Designing a minibinder for an Oscillospiraceae HTH luxR-type domain-containing protein

Target sequence: MEPRTLEELYRRYAGELYLYAYSLCQNEAQAQDLTAEAFCRALLALDGADAGWRSWLYKVCRNLWLDQVRRSRRLAPEPPGPELAAEGDVLEELLQEERRRAVYRAVQALSPVDREIVTLHYYGGLSLKEAGEAMGLTPGAARTLLCRARKKLKSRLEGQI

Starting binder sequence: RKKRSISLEELLEDFRAMLELLKKQAEKFGLSDAESRRSYEEAREDYLELARENFDEGEFEEFKRAIQ

All structures and binding effects described here were predicted by computation, not measured in the laboratory.

1. When A17N/F29Y/D46E was introduced into the starting binder, predicted binding was weakened. In helix 1, N17 added hydrogen bonds to the backbone of target G136 and T138, and Y29 lay against target P112 as phenylalanine had. In helix 2, the longer E46 traded a salt bridge with target R148 for one with K151, while binder L21 and E42 lost packing contacts. The new hydrogen bonds apparently did not offset these losses, and the starting design remained the parent sequence.

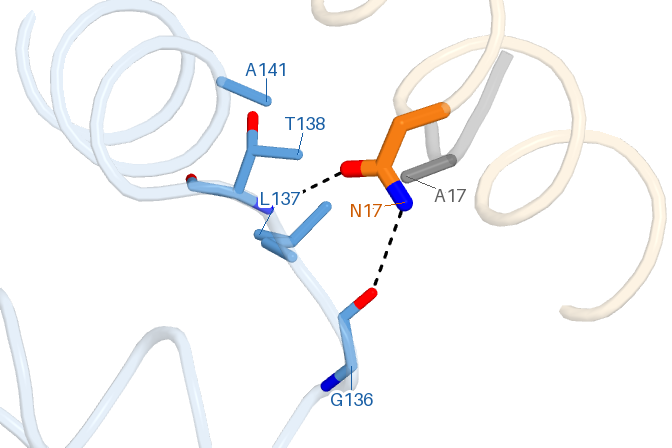
A17N beside target G136, L137, T138 and A141, with the old side chain gray, the new one orange and target residues blue. The close-ups each come from a single predicted structure, whose polar contacts are dashed; some don't hold up in repeat predictions, and the text doesn't count them.

2. For binding to the target, K28Y/F29Y was predicted to be beneficial. K28, late in helix 1, had only grazed target W65, whereas Y28 rested on target L66 and V69 and hydrogen-bonded to R70. Y29 kept target P112 and added W65. The two rings probably helped by covering this largely hydrophobic patch, and both entered the parent sequence.

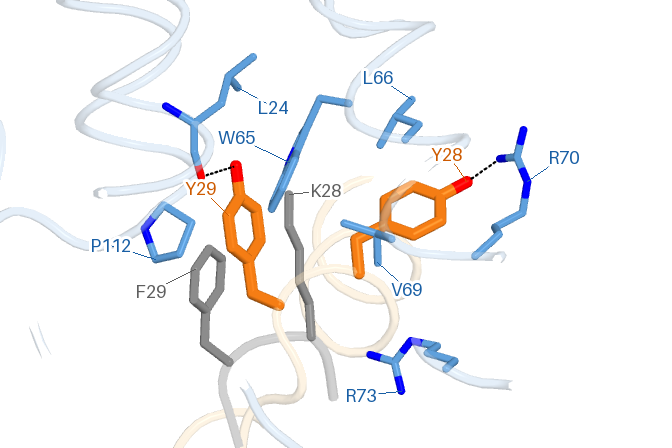
K28Y/F29Y with target W65, L66, V69, R70 and P112.

3. According to the model, Y28Q/G30W likely diminished binding greatly, and the binder could not be placed reliably. The mutations removed the ring lying on target L66 and V69 and put a bulky side chain in the binder's loop, near target R73. Glycine allows backbone angles that tryptophan disfavors, so the loop may have suffered. The parent sequence was kept.

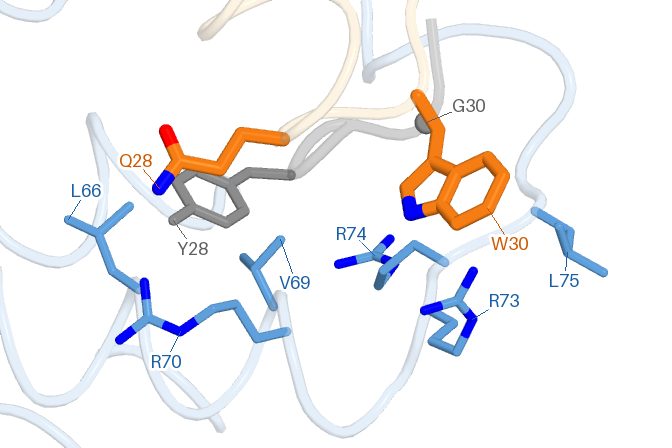
Y28Q/G30W near target L66, V69, R70 and R73.

4. Predicted affinity after D14K/E42D was sharply reduced, with no dependable binding arrangement. In the parent sequence, D14 of helix 1 hydrogen-bonded to target T138 and sat against G140 and A141, at the start of a helix, where negative charge is generally favorable. E42 of helix 2 formed salt bridges with target R148 and K152. Reversing one charge or shortening the other's reach could each explain the loss, and neither mutation was retained.

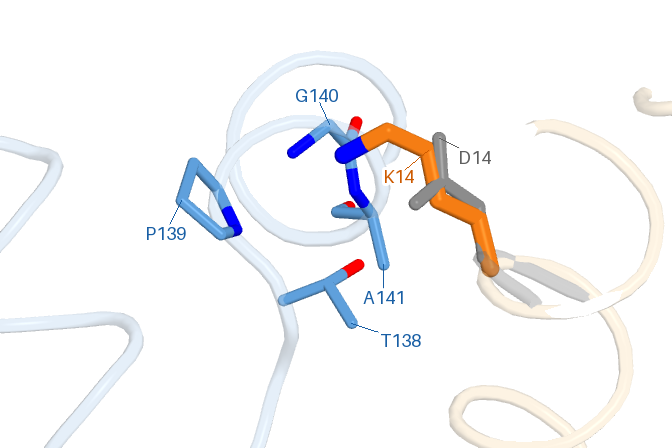
D14K laid onto the parent's pose, beside target T138, G140 and A141.

5. With G30K/D46K in the parent sequence, predicted binding was greatly weakened and the binder's position became uncertain. D46 had paired with target R148, so lysine there would be expected to turn attraction into repulsion. K30 also replaced the loop glycine with a positive charge near target R73. The pair was discarded.

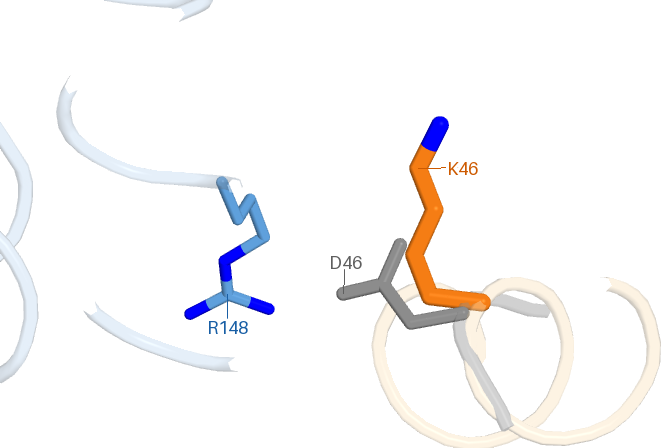
D46K overlaid on the parent's pose, next to target R148.

6. Q25M/E42D was strongly detrimental to predicted binding and yielded no trustworthy complex. Q25, in helix 1, had touched target P112 and V113 and hydrogen-bonded to E116, a bond methionine cannot make. E42D also appeared in round 4, making it a suspect, though it was never tested alone. The parent sequence stood.

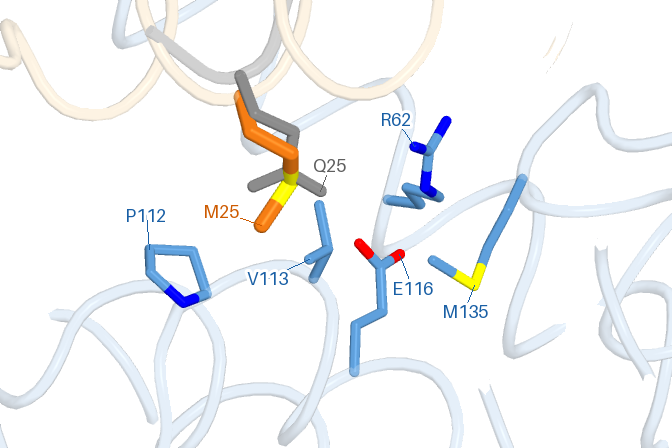
Q25M laid onto the parent's pose, among target P112, V113 and E116.

7. The model indicated that Y28W/A43G likely caused a large loss of binding. W28 still covered target L66 and V69 but lacked the hydrogen bond to R70. G43 gave up alanine's slight contact with target R148. These small changes hardly explained so large a drop, although glycine may have destabilized helix 2. Neither was carried forward.

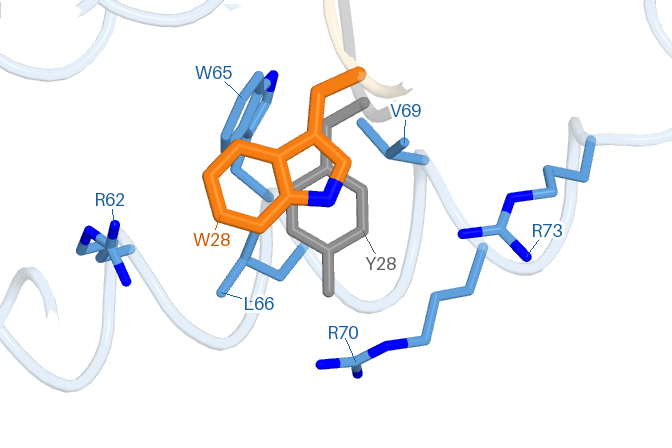
Y28W against target L66, V69 and R70.

8. Computed affinity after Q25K/L50R fell steeply, and no reliable pose emerged. Q25 had lain on target P112 and V113, and L50 of helix 2 on target T144. Although lysine might have paired with target E116, both new positive charges would have approached a surface rich in arginine, a plausible cost. The parent sequence was unchanged.

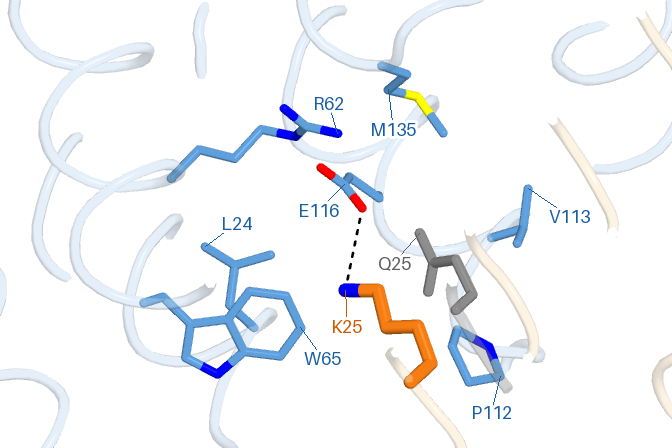
Q25K near target R62, P112, V113 and E116.

9. When Y28F/D46E was introduced, modelled binding was much weakened. F28 touched target L66, V69 and R70 but had no hydroxyl for hydrogen bonding. E46 kept the salt bridge to target R148 and also reached T144. With so much preserved, the contacts did not account for the size of the loss. Both mutations were dropped.

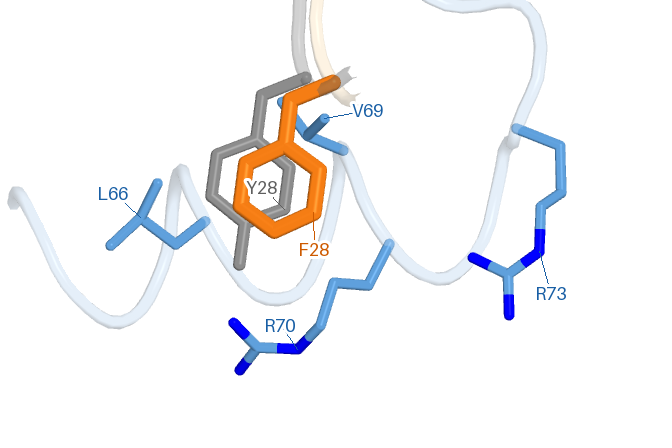
Y28F beside target L66, V69 and R70.

10. M18Y/L21W/A43E was predicted to be highly detrimental, leaving the binder without a well-defined placement. In helix 1, M18 had met target L145, and L21 had nestled among target V113, M135 and L137. Larger rings may have overfilled this hydrophobic region, though the acid replacing A43 near target R148 could not be excluded as a cause. None was kept.

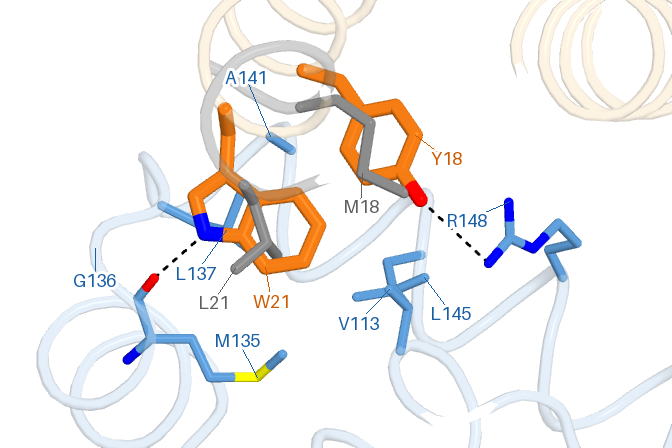
M18Y/L21W among target V113, M135, L137 and L145.

11. In the model, D14R/L22R likely diminished binding severely, and the complex was uncertain. As in round 4, a positive side chain replaced the aspartate bonded to target T138. L22, in helix 1, had touched target V113, a nonpolar partner poorly suited to arginine. The parent sequence was retained.

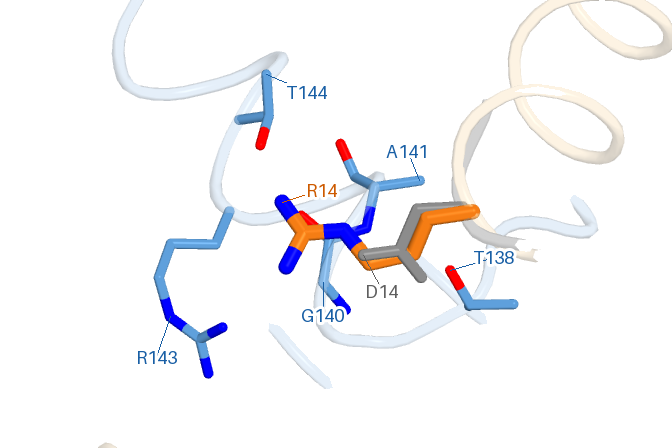
D14R overlaid on the parent's pose, near target T138, G140 and A141.

12. Predicted affinity after E13D/Y28N was essentially unchanged. The shorter D13, in helix 1, largely withdrew from target T138. N28 touched target W65 and V69, giving up L66 and the hydrogen bond to R70. Neither the ring at position 28 nor that bond therefore seemed essential, suggesting that the accompanying mutations mattered in rounds 3, 7 and 9. The parent sequence stayed in place.

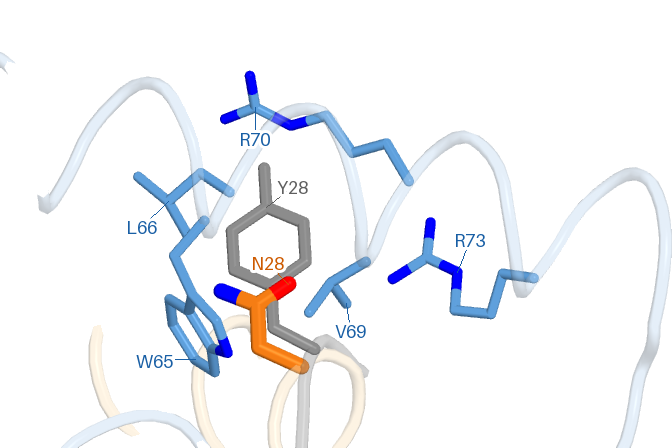
Y28N with target W65, L66, V69 and R70.

13. Introducing L22W/D46E greatly weakened predicted binding. W22 touched target V113 just as leucine had, gaining no partner for its bulk. E46 lay against target T144 and R148 but lost the salt bridge. All three variants containing D46E fared worse, hinting that aspartate's length suited this position, although other mutations always accompanied it. The pair was set aside.

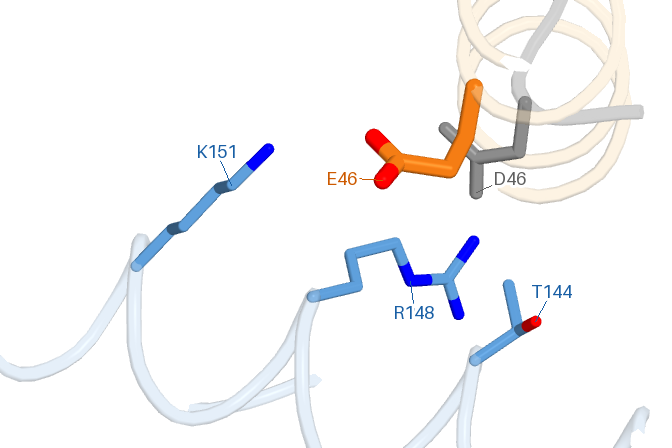
D46E beside target T144, R148 and K151.

14. For modelled binding, E27N/Y29T was detrimental. N27, in helix 1, lost a backbone-mediated hydrogen bond with target R73. The small T29 kept target P112 but no longer reached W65, and binder Y28 lost its bond to target R70. Reduced coverage of the hydrophobic patch plausibly contributed, and the parent sequence was kept.

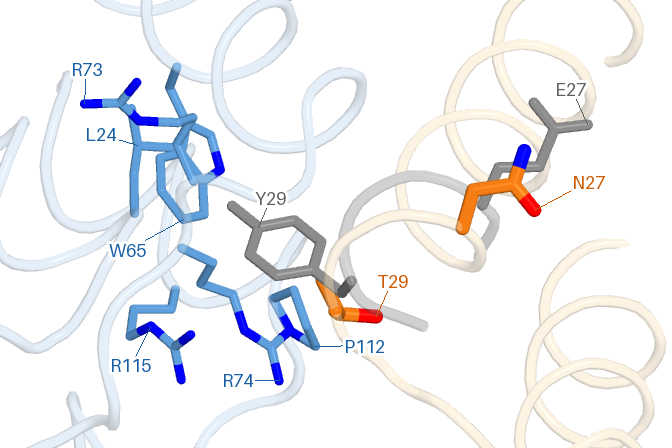
E27N/Y29T near target W65, R73 and P112.

15. By the model's account, D14N/L21I likely diminished binding greatly, and no convincing pose was found. Both mutations preserved size. However, asparagine removed the charge beside target T138, and isoleucine branches closer to the backbone than leucine, which might have spoiled the fit against target V113, M135 and L137. Neither was adopted.

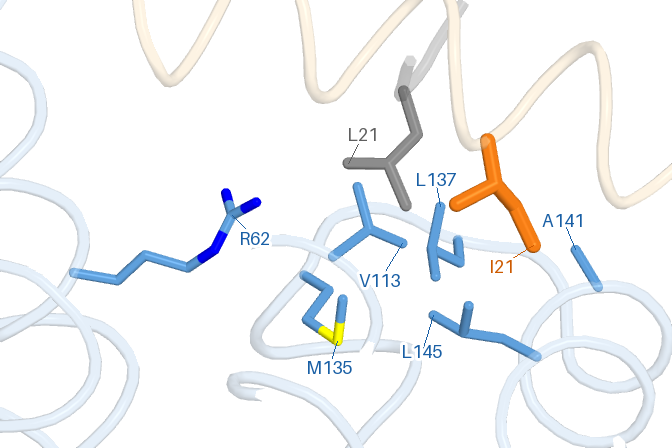
L21I among target V113, M135 and L137.

16. Predicted affinity after Q25Y/L50Q was improved. Y25 preserved glutamine's contacts with target P112, V113 and E116 and added a hydrogen bond to R62. Q50 hydrogen-bonded to target T144, which leucine had merely touched. Binder Y28 gained target W65 but lost its bond to R70, and binder L21 lost target M135. Both new side chains appeared to suit these partly polar surroundings, and both joined the parent sequence.

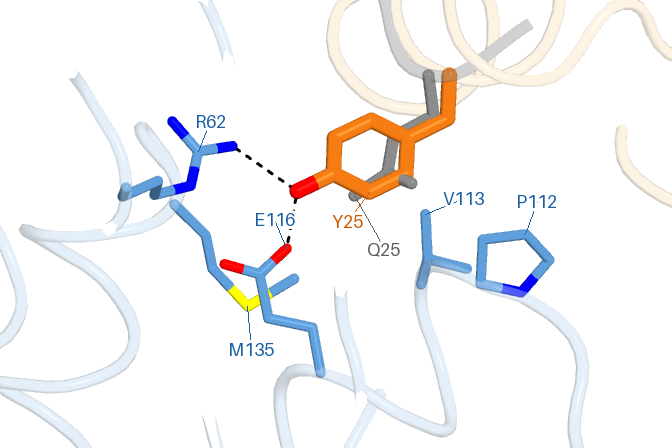
Q25Y with target R62, P112, V113 and E116.

17. When M18L/S39Q/Y47F was introduced into this parent sequence, predicted binding was improved. L18 kept methionine's contact with target L145. In helix 2, F47 stayed on target T144, and Q39 only skimmed target S111, V113 and R148. Binder L21 regained target M135 and binder Y25 reached W65, though binder D46 lost its salt bridge and E42 some packing. A better hydrophobic fit may have been responsible, but no single mutation could be credited. All three were carried forward.

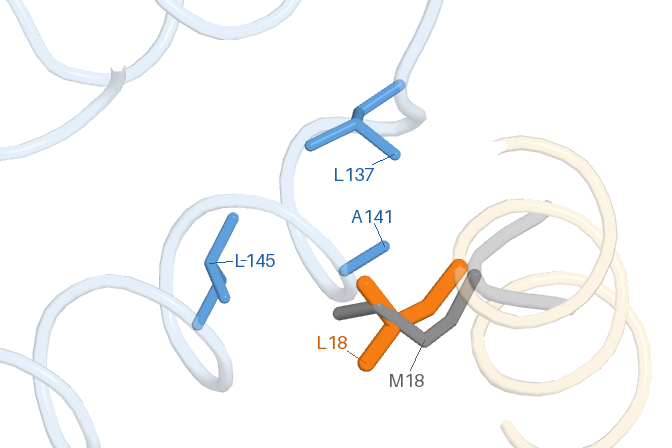
M18L beside target L137, A141 and L145.

18. L21F/Y25V was very detrimental to computed binding. F21 retained leucine's partners, but V25 touched only target V113, losing W65, P112 and the hydrogen bonds to R62 and E116. Binder L18 also lost target L145. Valine was probably too short and nonpolar to replace tyrosine, and the larger F21 may have displaced its neighbors. The parent sequence stood.

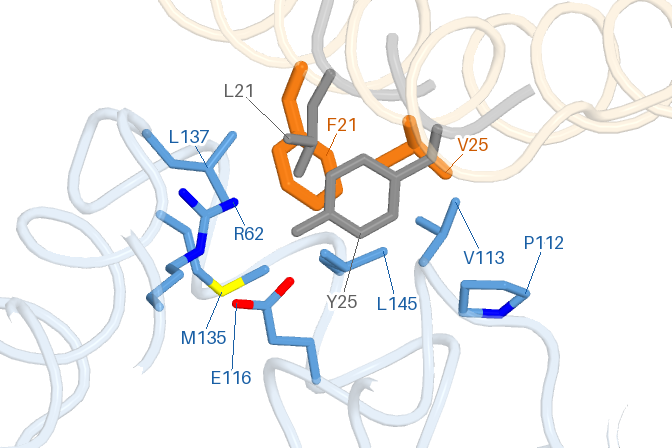
L21F/Y25V among target R62, V113, E116, M135 and L137.

19. The model suggested that E13L/Y29R likely weakened binding substantially. L13 touched target T138 more fully than glutamate had. R29 kept target W65, P112 and a hydrogen bond to the L24 backbone, but brought its charge close to target R115. Binder Y25 also lost its bond to target R62. Repulsion between the arginines was a plausible cause, and neither mutation was kept.

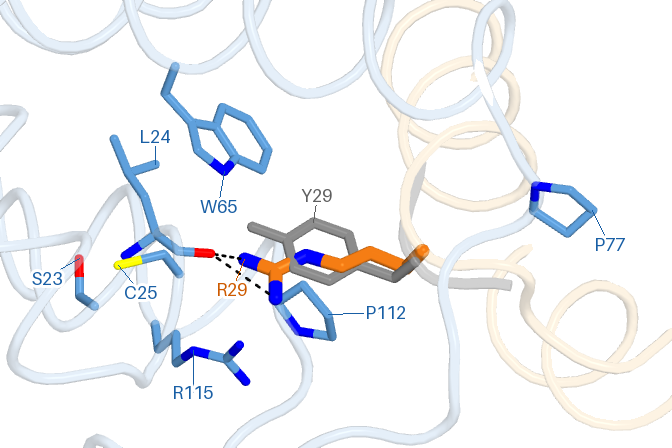
Y29R near target L24, W65, P112 and R115.

The best design came from round 17 and carried M18L/Q25Y/K28Y/F29Y/S39Q/Y47F/L50Q. It was predicted to bind far better than the starting binder, with a confidently modelled interface.

Final binder sequence: RKKRSISLEELLEDFRALLELLKKYAEYYGLSDAESRRQYEEAREDFLEQARENFDEGEFEEFKRAIQ

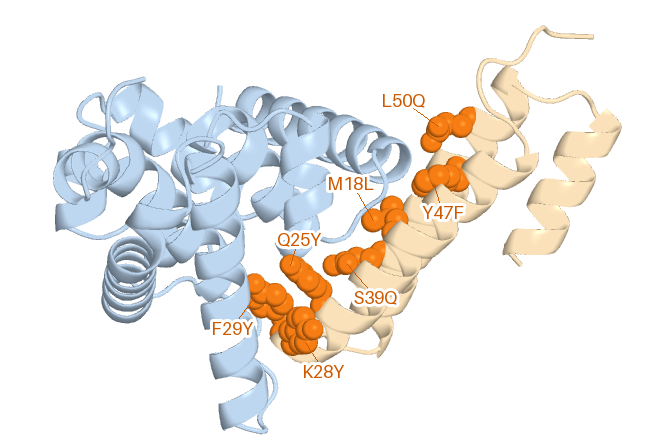
The final complex, with the target pale blue, the binder pale orange and side chains that differ from the start as orange spheres.

Since mutations always came in groups, preferences at single positions remained inferences. In binder helix 1, the predictions favored aspartate at 14 beside target T138, and leucines at 18, 21 and 22 against target V113, M135, L137 and L145. They favored tyrosine at 25, combining nonpolar contact with hydrogen bonds to target R62 and E116, and tyrosines at 28 and 29 over the patch around target W65, V69 and P112, although asparagine appeared tolerable at 28.

In binder helix 2, they favored glutamate at 42 for target R148 and K152, phenylalanine at 47 and glutamine at 50 for target T144, and aspartate at 46, even without its salt bridge. They argued against positive charges at binder positions 14, 22, 25, 29, 30, 46 and 50, large rings at 18, 21 and 22, small side chains at 25 and 29, changing the length of the acids at 42 and 46, and replacing the loop glycine at 30.